User: The target is a DUF1828 domain-containing protein from Comamonadaceae: MPLDIGFLRQDGTHDCRLQLQNDGCYWFLHPWFVRVQETTGRYVDLYGDAQFHESNGLSALAHAISQARTAAGTQPREWRVHTGTQLKPVPQELYDTVQRAELLKTIERFQALVEEAKSRGATLYFWGD

The starting design is a nanobody: DVQLVESGGGSVQAGGSLRLSCAASGRLSGIFVMAWFRQAPGKEREFVVAINLRFNVTSYADSVKGRFTISVDNAKDTVYLQMNSLKPEDTAVYYCAAVRKRSGGSVGYDYWGLGTQVTVSS

Folding the sequences together gives this model.
Amino acid sequence: MPLDIGFLRQDGTHDCRLQLQNDGCYWFLHPWFVRVQETTGRYVDLYGDAQFHESNGLSALAHAISQARTAAGTQPREWRVHTGTQLKPVPQELYDTVQRAELLKTIERFQALVEEAKSRGATLYFWGD
Amino acid sequence: DVQLVESGGGSVQAGGSLRLSCAASGRLSGIFVMAWFRQAPGKEREFVVAINLRFNVTSYADSVKGRFTISVDNAKDTVYLQMNSLKPEDTAVYYCAAVRKRSGGSVGYDYWGLGTQVTVSS
């Protein structure tokens, strides 16, 4: 199941604007999500809920995404990102090959969503299942 | 699947109160949003109120703010609409609606009840 990112509509329904998958993009961003958790208590979890508002962590998230964008820009055109560890049937580390251009497109969309939330004074919601 | 059954409709004089109920045949734990809509004769269906159960956020149409209150009883899998200070303009069929899964960019509610009539006489 993807992690959905977006807003609530006036009728209470979810306006999903961006999805993150259990893949190299999410795991590339993960260290910055950990730092956001450390400073705000809010964790961007593939399998959980979060919300960010300008009064509650949105600026920290914006800063983290900006740092991640800079870091992504210094990567090779493609590289491998660690995505997990398989324990059975045999232990092995799992990787995705990530294309810099595709990762940057996703990060830039994410950054634009955070800036939209700031300009509207809106809460940005994350919901994973 | 979830079936929604409304009750509590009826006739009342202006200034009166009614309480609508929406019983879910399934469990509310799988429902993200519950809402009430209404439709008067010859008019389009309009939003009244919603509660997003995932984030515990309520949203009211301007025309009912301060007069209507949505609430949830998880033990009975039931959502209520308390309607106070009723006006003839509130006369309509009231529908309970729900979203069971997240909306992937689509607008709208997945499940609807059959509706209950509310009539407010002047």

How does it sit on the target?

Advisor: All structures here are predicted, and each effect comes from comparing computed interfaces, with nothing measured. Numbering runs sequentially along each chain, without an antibody scheme.

The nanobody gathers around the target stretch from L8 to H14. In CDR1, F32 rests against target H14 and V33 against G12, while framework F47 meets target D11. In CDR2, N52 hydrogen-bonds to target H14 and the G12 backbone, N52 and V57 lie against L8, and S59 bonds to the Q10 backbone. CDR3 adds Y109, which covers target D11 and T13 and bonds to the D11 backbone.

Nearby, binder R54 forms salt bridges with target D49 and D129 and bonds to the G128 backbone. Binder F55 nestles against D49, Y125 and W127.

User: With that design as the template, what do A50R and R102L do together?

Advisor: They are predicted to diminish binding sharply. Binder A50 originally grazes target D11 and G12, and R102 grazes H14, but the mutant cannot be placed reliably. Arginine may be too bulky at position 50 despite the nearby acid, though the pair does not separate the two effects.

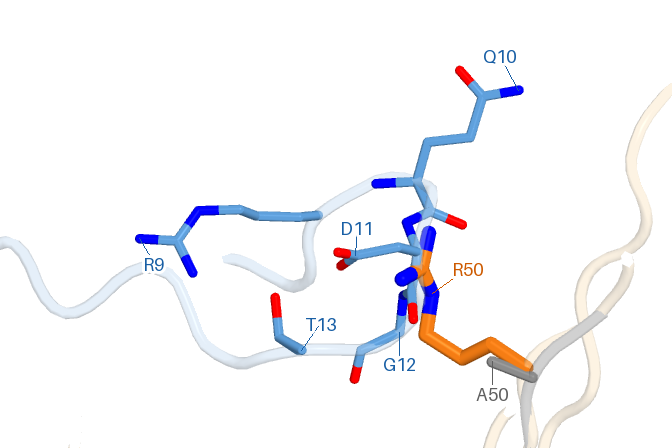
A50R is overlaid on the earlier pose near target D11 and G12, with the old side chain gray, the new one orange and target residues blue. Only one of the repeated predictions is pictured each time, with dashes for its possible hydrogen bonds; the description keeps to bonds found in a majority of the models.

User: What about A50V alone?

Advisor: Predicted binding falls steeply, and the mutant has no dependable pose. Alanine's methyl group sits beside target D11 and G12, so a branched side chain probably crowds that stretch.

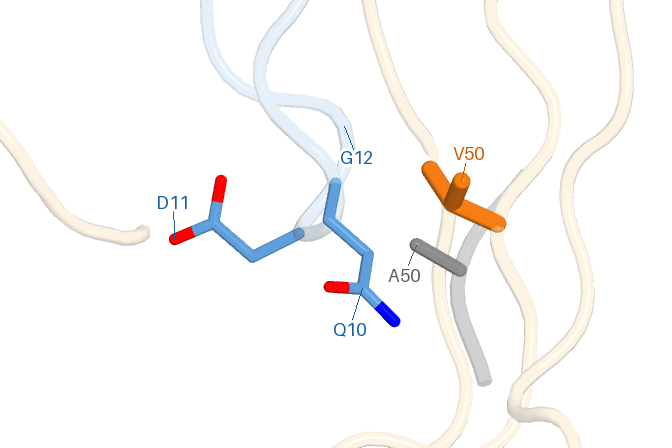
A50V is shown beside target Q10, D11 and G12.

User: How does S59D fare?

Advisor: It is expected to diminish binding greatly. The binder's serine hydrogen-bonds to the target Q10 backbone, whereas the mutant's placement is uncertain. Aspartate cannot donate a hydrogen bond as a hydroxyl can, and its charge may be unwelcome near target D11.

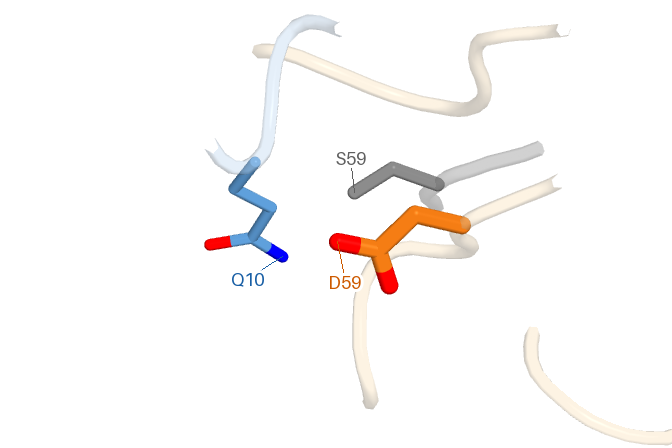
S59D is shown with target Q10.

User: And A50L?

Advisor: A large loss of binding is predicted. Alanine's light contact with target D11 and G12 gives way to an unreliable pose. Together with valine, this suggests there is little room here, even for an uncharged side chain.

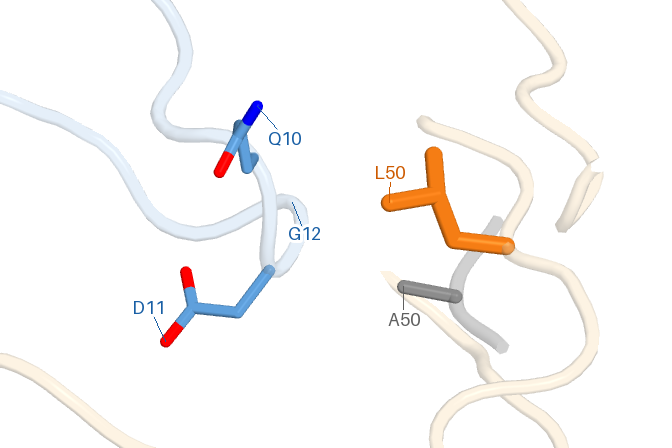
A50L appears next to target Q10, D11 and G12.

User: What happens with N52L plus V107A?

Advisor: Modelled binding is much diminished, and no trustworthy pose emerges. Leucine cannot reproduce the side-chain hydrogen bonds of binder N52 to target G12 and H14, while V107 in CDR3 only brushes target R9. That makes N52L the likelier cause, although it is not tested alone.

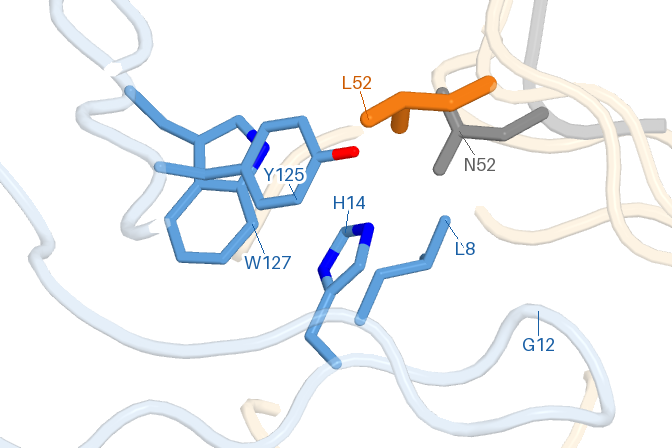
N52L is shown among target L8, G12, H14, Y125 and W127.

User: What does G104A do in CDR3?

Advisor: It leaves predicted binding about level, so the template stays. The glycine skims target C16 and the alanine skims Q19 instead, apparently trading one marginal contact for another.

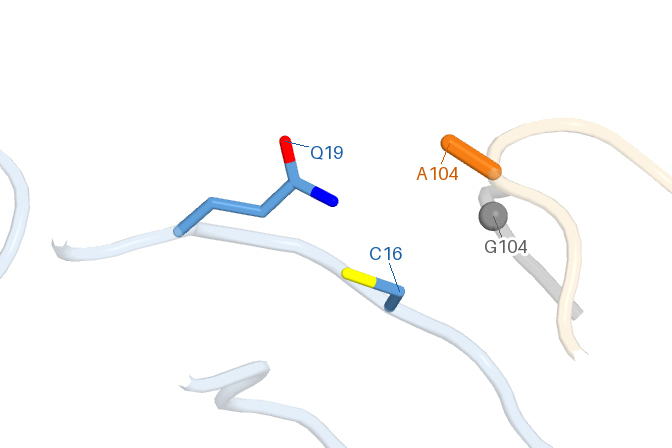
G104A is shown with target C16 and Q19.

User: How about S59E?

Advisor: This is predicted to diminish binding, though less severely than S59D. The hydroxyl that bonds to the target Q10 backbone is gone, and the pose is again uncertain. Glutamate's longer reach might let it hold its charge farther from the interface.

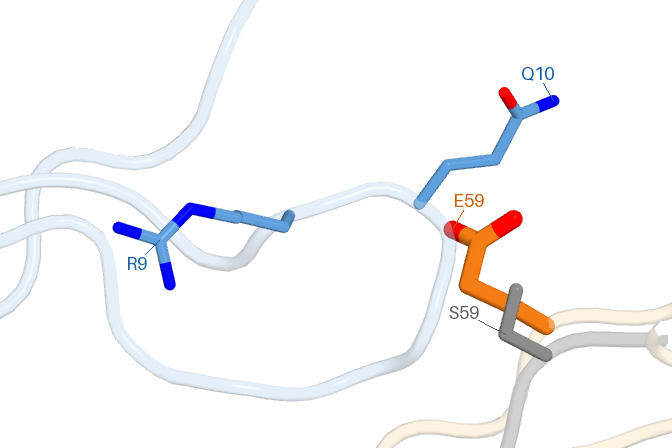
S59E appears beside target R9 and Q10.

User: And S59T?

Advisor: Computed binding is essentially unchanged, and serine stays. Threonine only grazes target Q10, without serine's hydrogen bond, so that bond seems dispensable. The acidic substitutions may therefore suffer more from their charge or shape than from losing it.

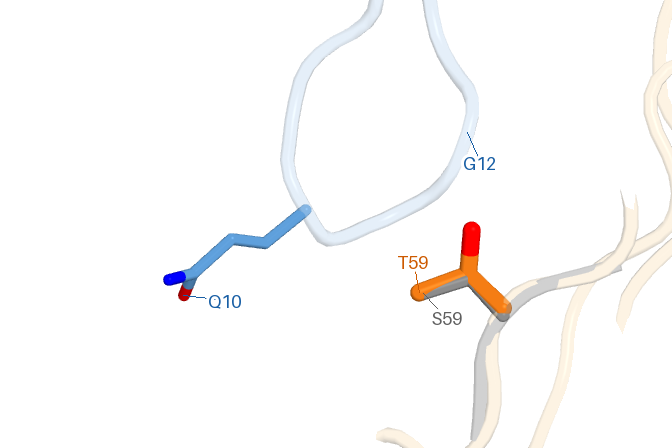
S59T is shown with target Q10 and G12.

User: What comes of F32L in CDR1?

Advisor: It is predicted to boost binding, and this mutant becomes the template. Both side chains rest against target H14, so the contacts do not explain the gain. The smaller, more flexible leucine may simply fit the histidine ring more comfortably.

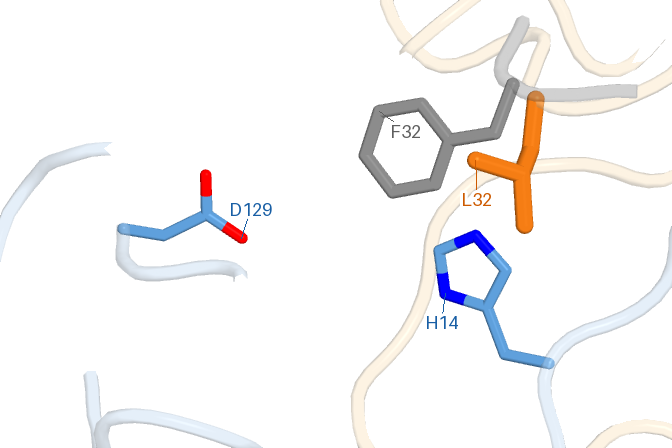
F32L is shown near target H14 and D129.

User: On that template, what does G104S do?

Advisor: It makes no appreciable difference to predicted binding and is not kept. Glycine lightly touches target D4 and C16, and serine lightly touches D4 and W127. As with alanine, a small side chain seems tolerated without adding much.

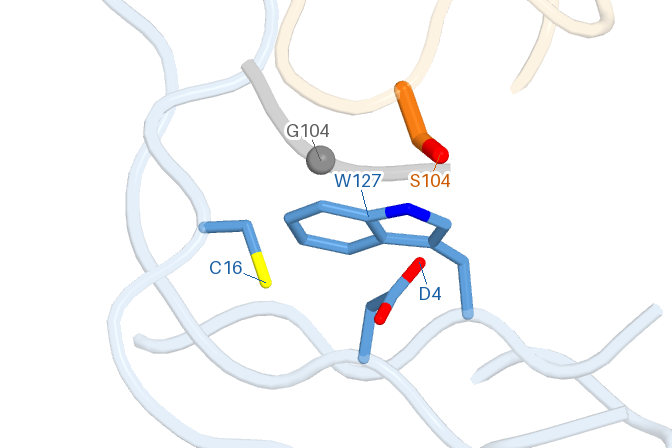
G104S appears with target D4, C16 and W127.

User: What about A50G?

Advisor: Binding is predicted to diminish. In this template, binder A50 sits against target D11, and glycine keeps no lasting contact. Binder V33 gains packing against target T13, evidently too little to compensate. Alanine seems to fill a small space that glycine leaves empty and larger residues overfill.

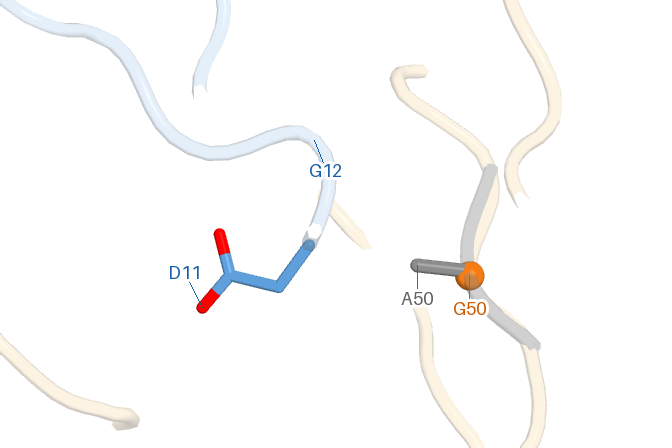
A50G is shown beside target D11 and G12.

User: And N56D in CDR2?

Advisor: Expected binding stays about the same, so N56 remains. Neither residue holds a contact with the target. Elsewhere, the backbone of binder S106 loses a hydrogen bond to target R9, at no apparent cost.

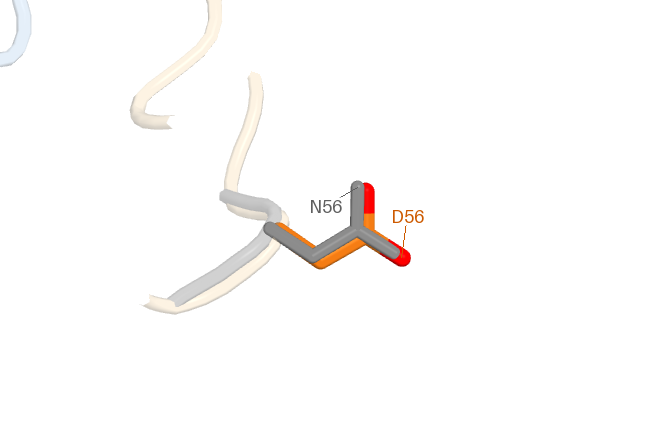
N56D is shown with no target residue close enough to draw.

User: How does G30S in CDR1 turn out?

Advisor: The prediction is a boost in binding, and S30 joins L32 in the template. Neither glycine nor serine engages the target steadily, but binder S106 in CDR3 gains a hydrogen bond to the target H14 backbone. The effect may be indirect, with serine restricting CDR1's flexibility and influencing how the neighbouring loop settles.

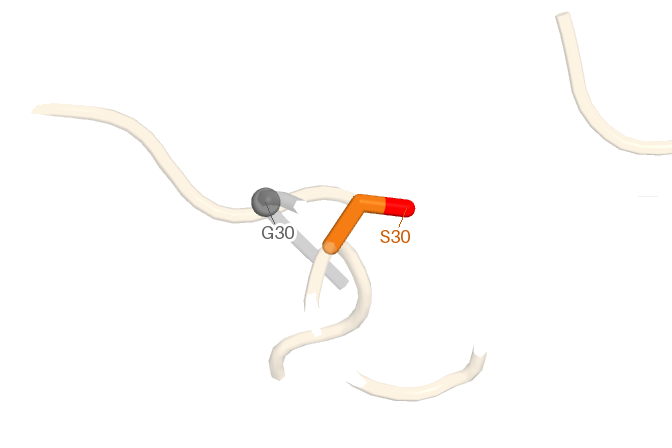
G30S is shown without target residues, as none lies near enough.

User: What do V107T and G108S do together?

Advisor: They are predicted to boost binding, and both enter the template. Where binder V107 only brushes target R9, T107 bonds to it through its backbone. T107 also lies against target H14 and hydrogen-bonds to that residue's backbone through both its own backbone and its side chain. Binder S108, like the glycine before it, just skims target T13.

The rest of CDR3 changes partners. Binder G105 takes over from G104 in bonding to target D4, while S106 gives up its backbone bonds to target R9 and H14 and gains a bond to the C16 backbone. Threonine keeps valine's branched shape and adds a hydroxyl, which plausibly suits an exposed strand backbone. Still, neither substitution is tested alone, so the credit belongs to the pair.

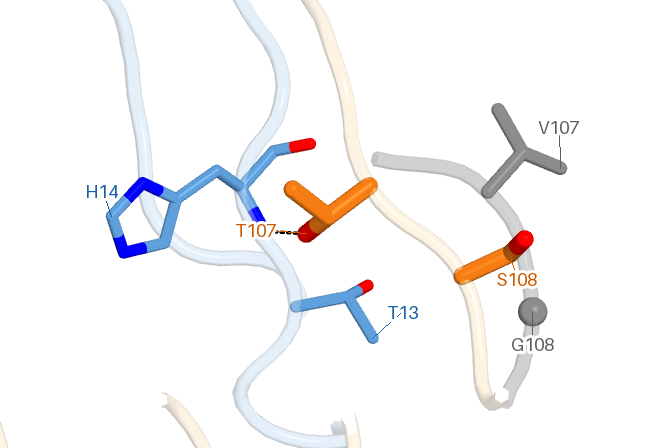
V107T and G108S are shown by target T13 and H14, with the old binder overlaid on the new pose.

User: What about G104V with G105V?

Advisor: Predicted binding drops heavily, so the glycines stay. In the template, G104 grazes target P2, D4 and Q19, and the G105 backbone bonds to D4. Neither valine keeps a stable contact. Binder S106 also loses its bond to target C16, and T107 loses its backbone bonds to R9 and H14. New contacts from binder S59 and Y60 to target Q10 do not make up for this. Adjacent branched residues probably prevent the bend that lays CDR3 along the strand.

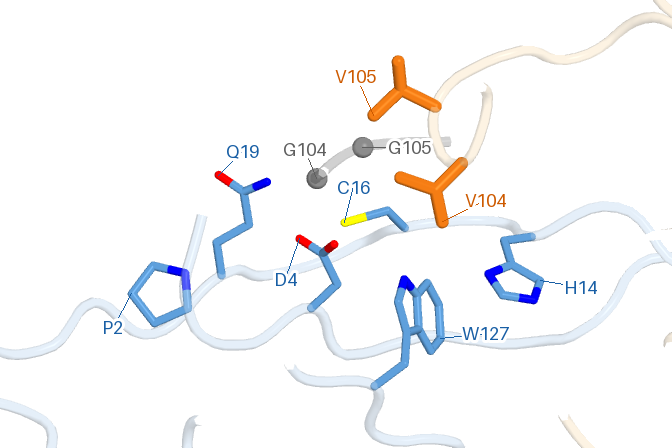
G104V and G105V are shown with target P2, D4, H14, C16, Q19 and W127.

User: And R54Y with Y109E?

Advisor: This pair is predicted to diminish binding severely, leaving no credible pose. Tyrosine cannot replace the salt bridges from binder R54 to target D49 and D129. Glutamate removes the ring of binder Y109 from target D11 and T13 and could bring negative charge up to D11. Either or both may be responsible.

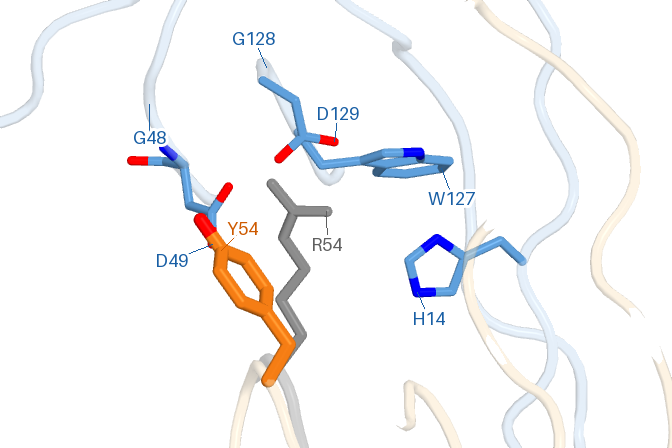
R54Y is overlaid on the earlier pose near target D49, W127, G128 and D129.

User: Which design comes out best overall?

Advisor: It carries G30S, F32L, V107T and G108S, with a confidently modelled interface and far better predicted binding than the start: DVQLVESGGGSVQAGGSLRLSCAASGRLSSILVMAWFRQAPGKEREFVVAINLRFNVTSYADSVKGRFTISVDNAKDTVYLQMNSLKPEDTAVYYCAAVRKRSGGSTSYDYWGLGTQVTVSS

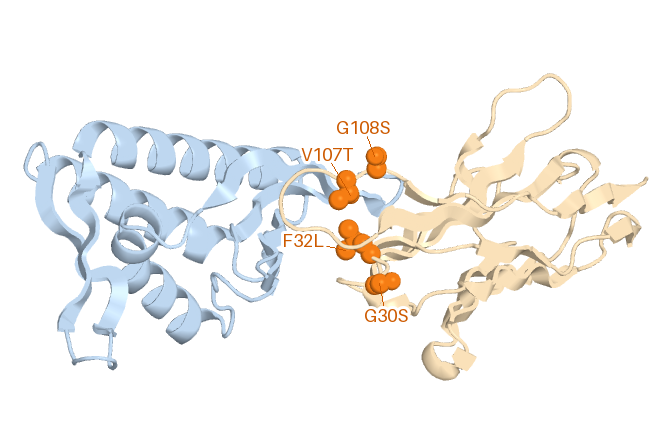
The whole final complex shows the target in pale blue and the binder in pale orange, with side chains that differ from the start as orange spheres.

User: What does this target want from a binder?

Advisor: The predictions favor a close fit along target L8 to C16, with hydrogen bonds to its backbone. On the binder, that means a polar N52, alanine at 50 and a small, neutral serine or threonine at 59. Leucine is preferred to phenylalanine at 32, and serine to glycine at 30, outside the contact surface. V33, F47, V57 and Y109 supply packing, while the positive R54 and aromatic F55 meet the patch around target D49 and W127, though none of these is varied alone.

In CDR3, the predictions favor small residues at 104 and 105, followed by S106, T107 and S108, so that the loop can bond to target D4, R9, H14 and C16. They argue against enlarging or removing the side chain at binder position 50, placing an acid at 59, or putting valines at both 104 and 105. Paired substitutions that remove N52, or R54 and Y109, are also disfavored.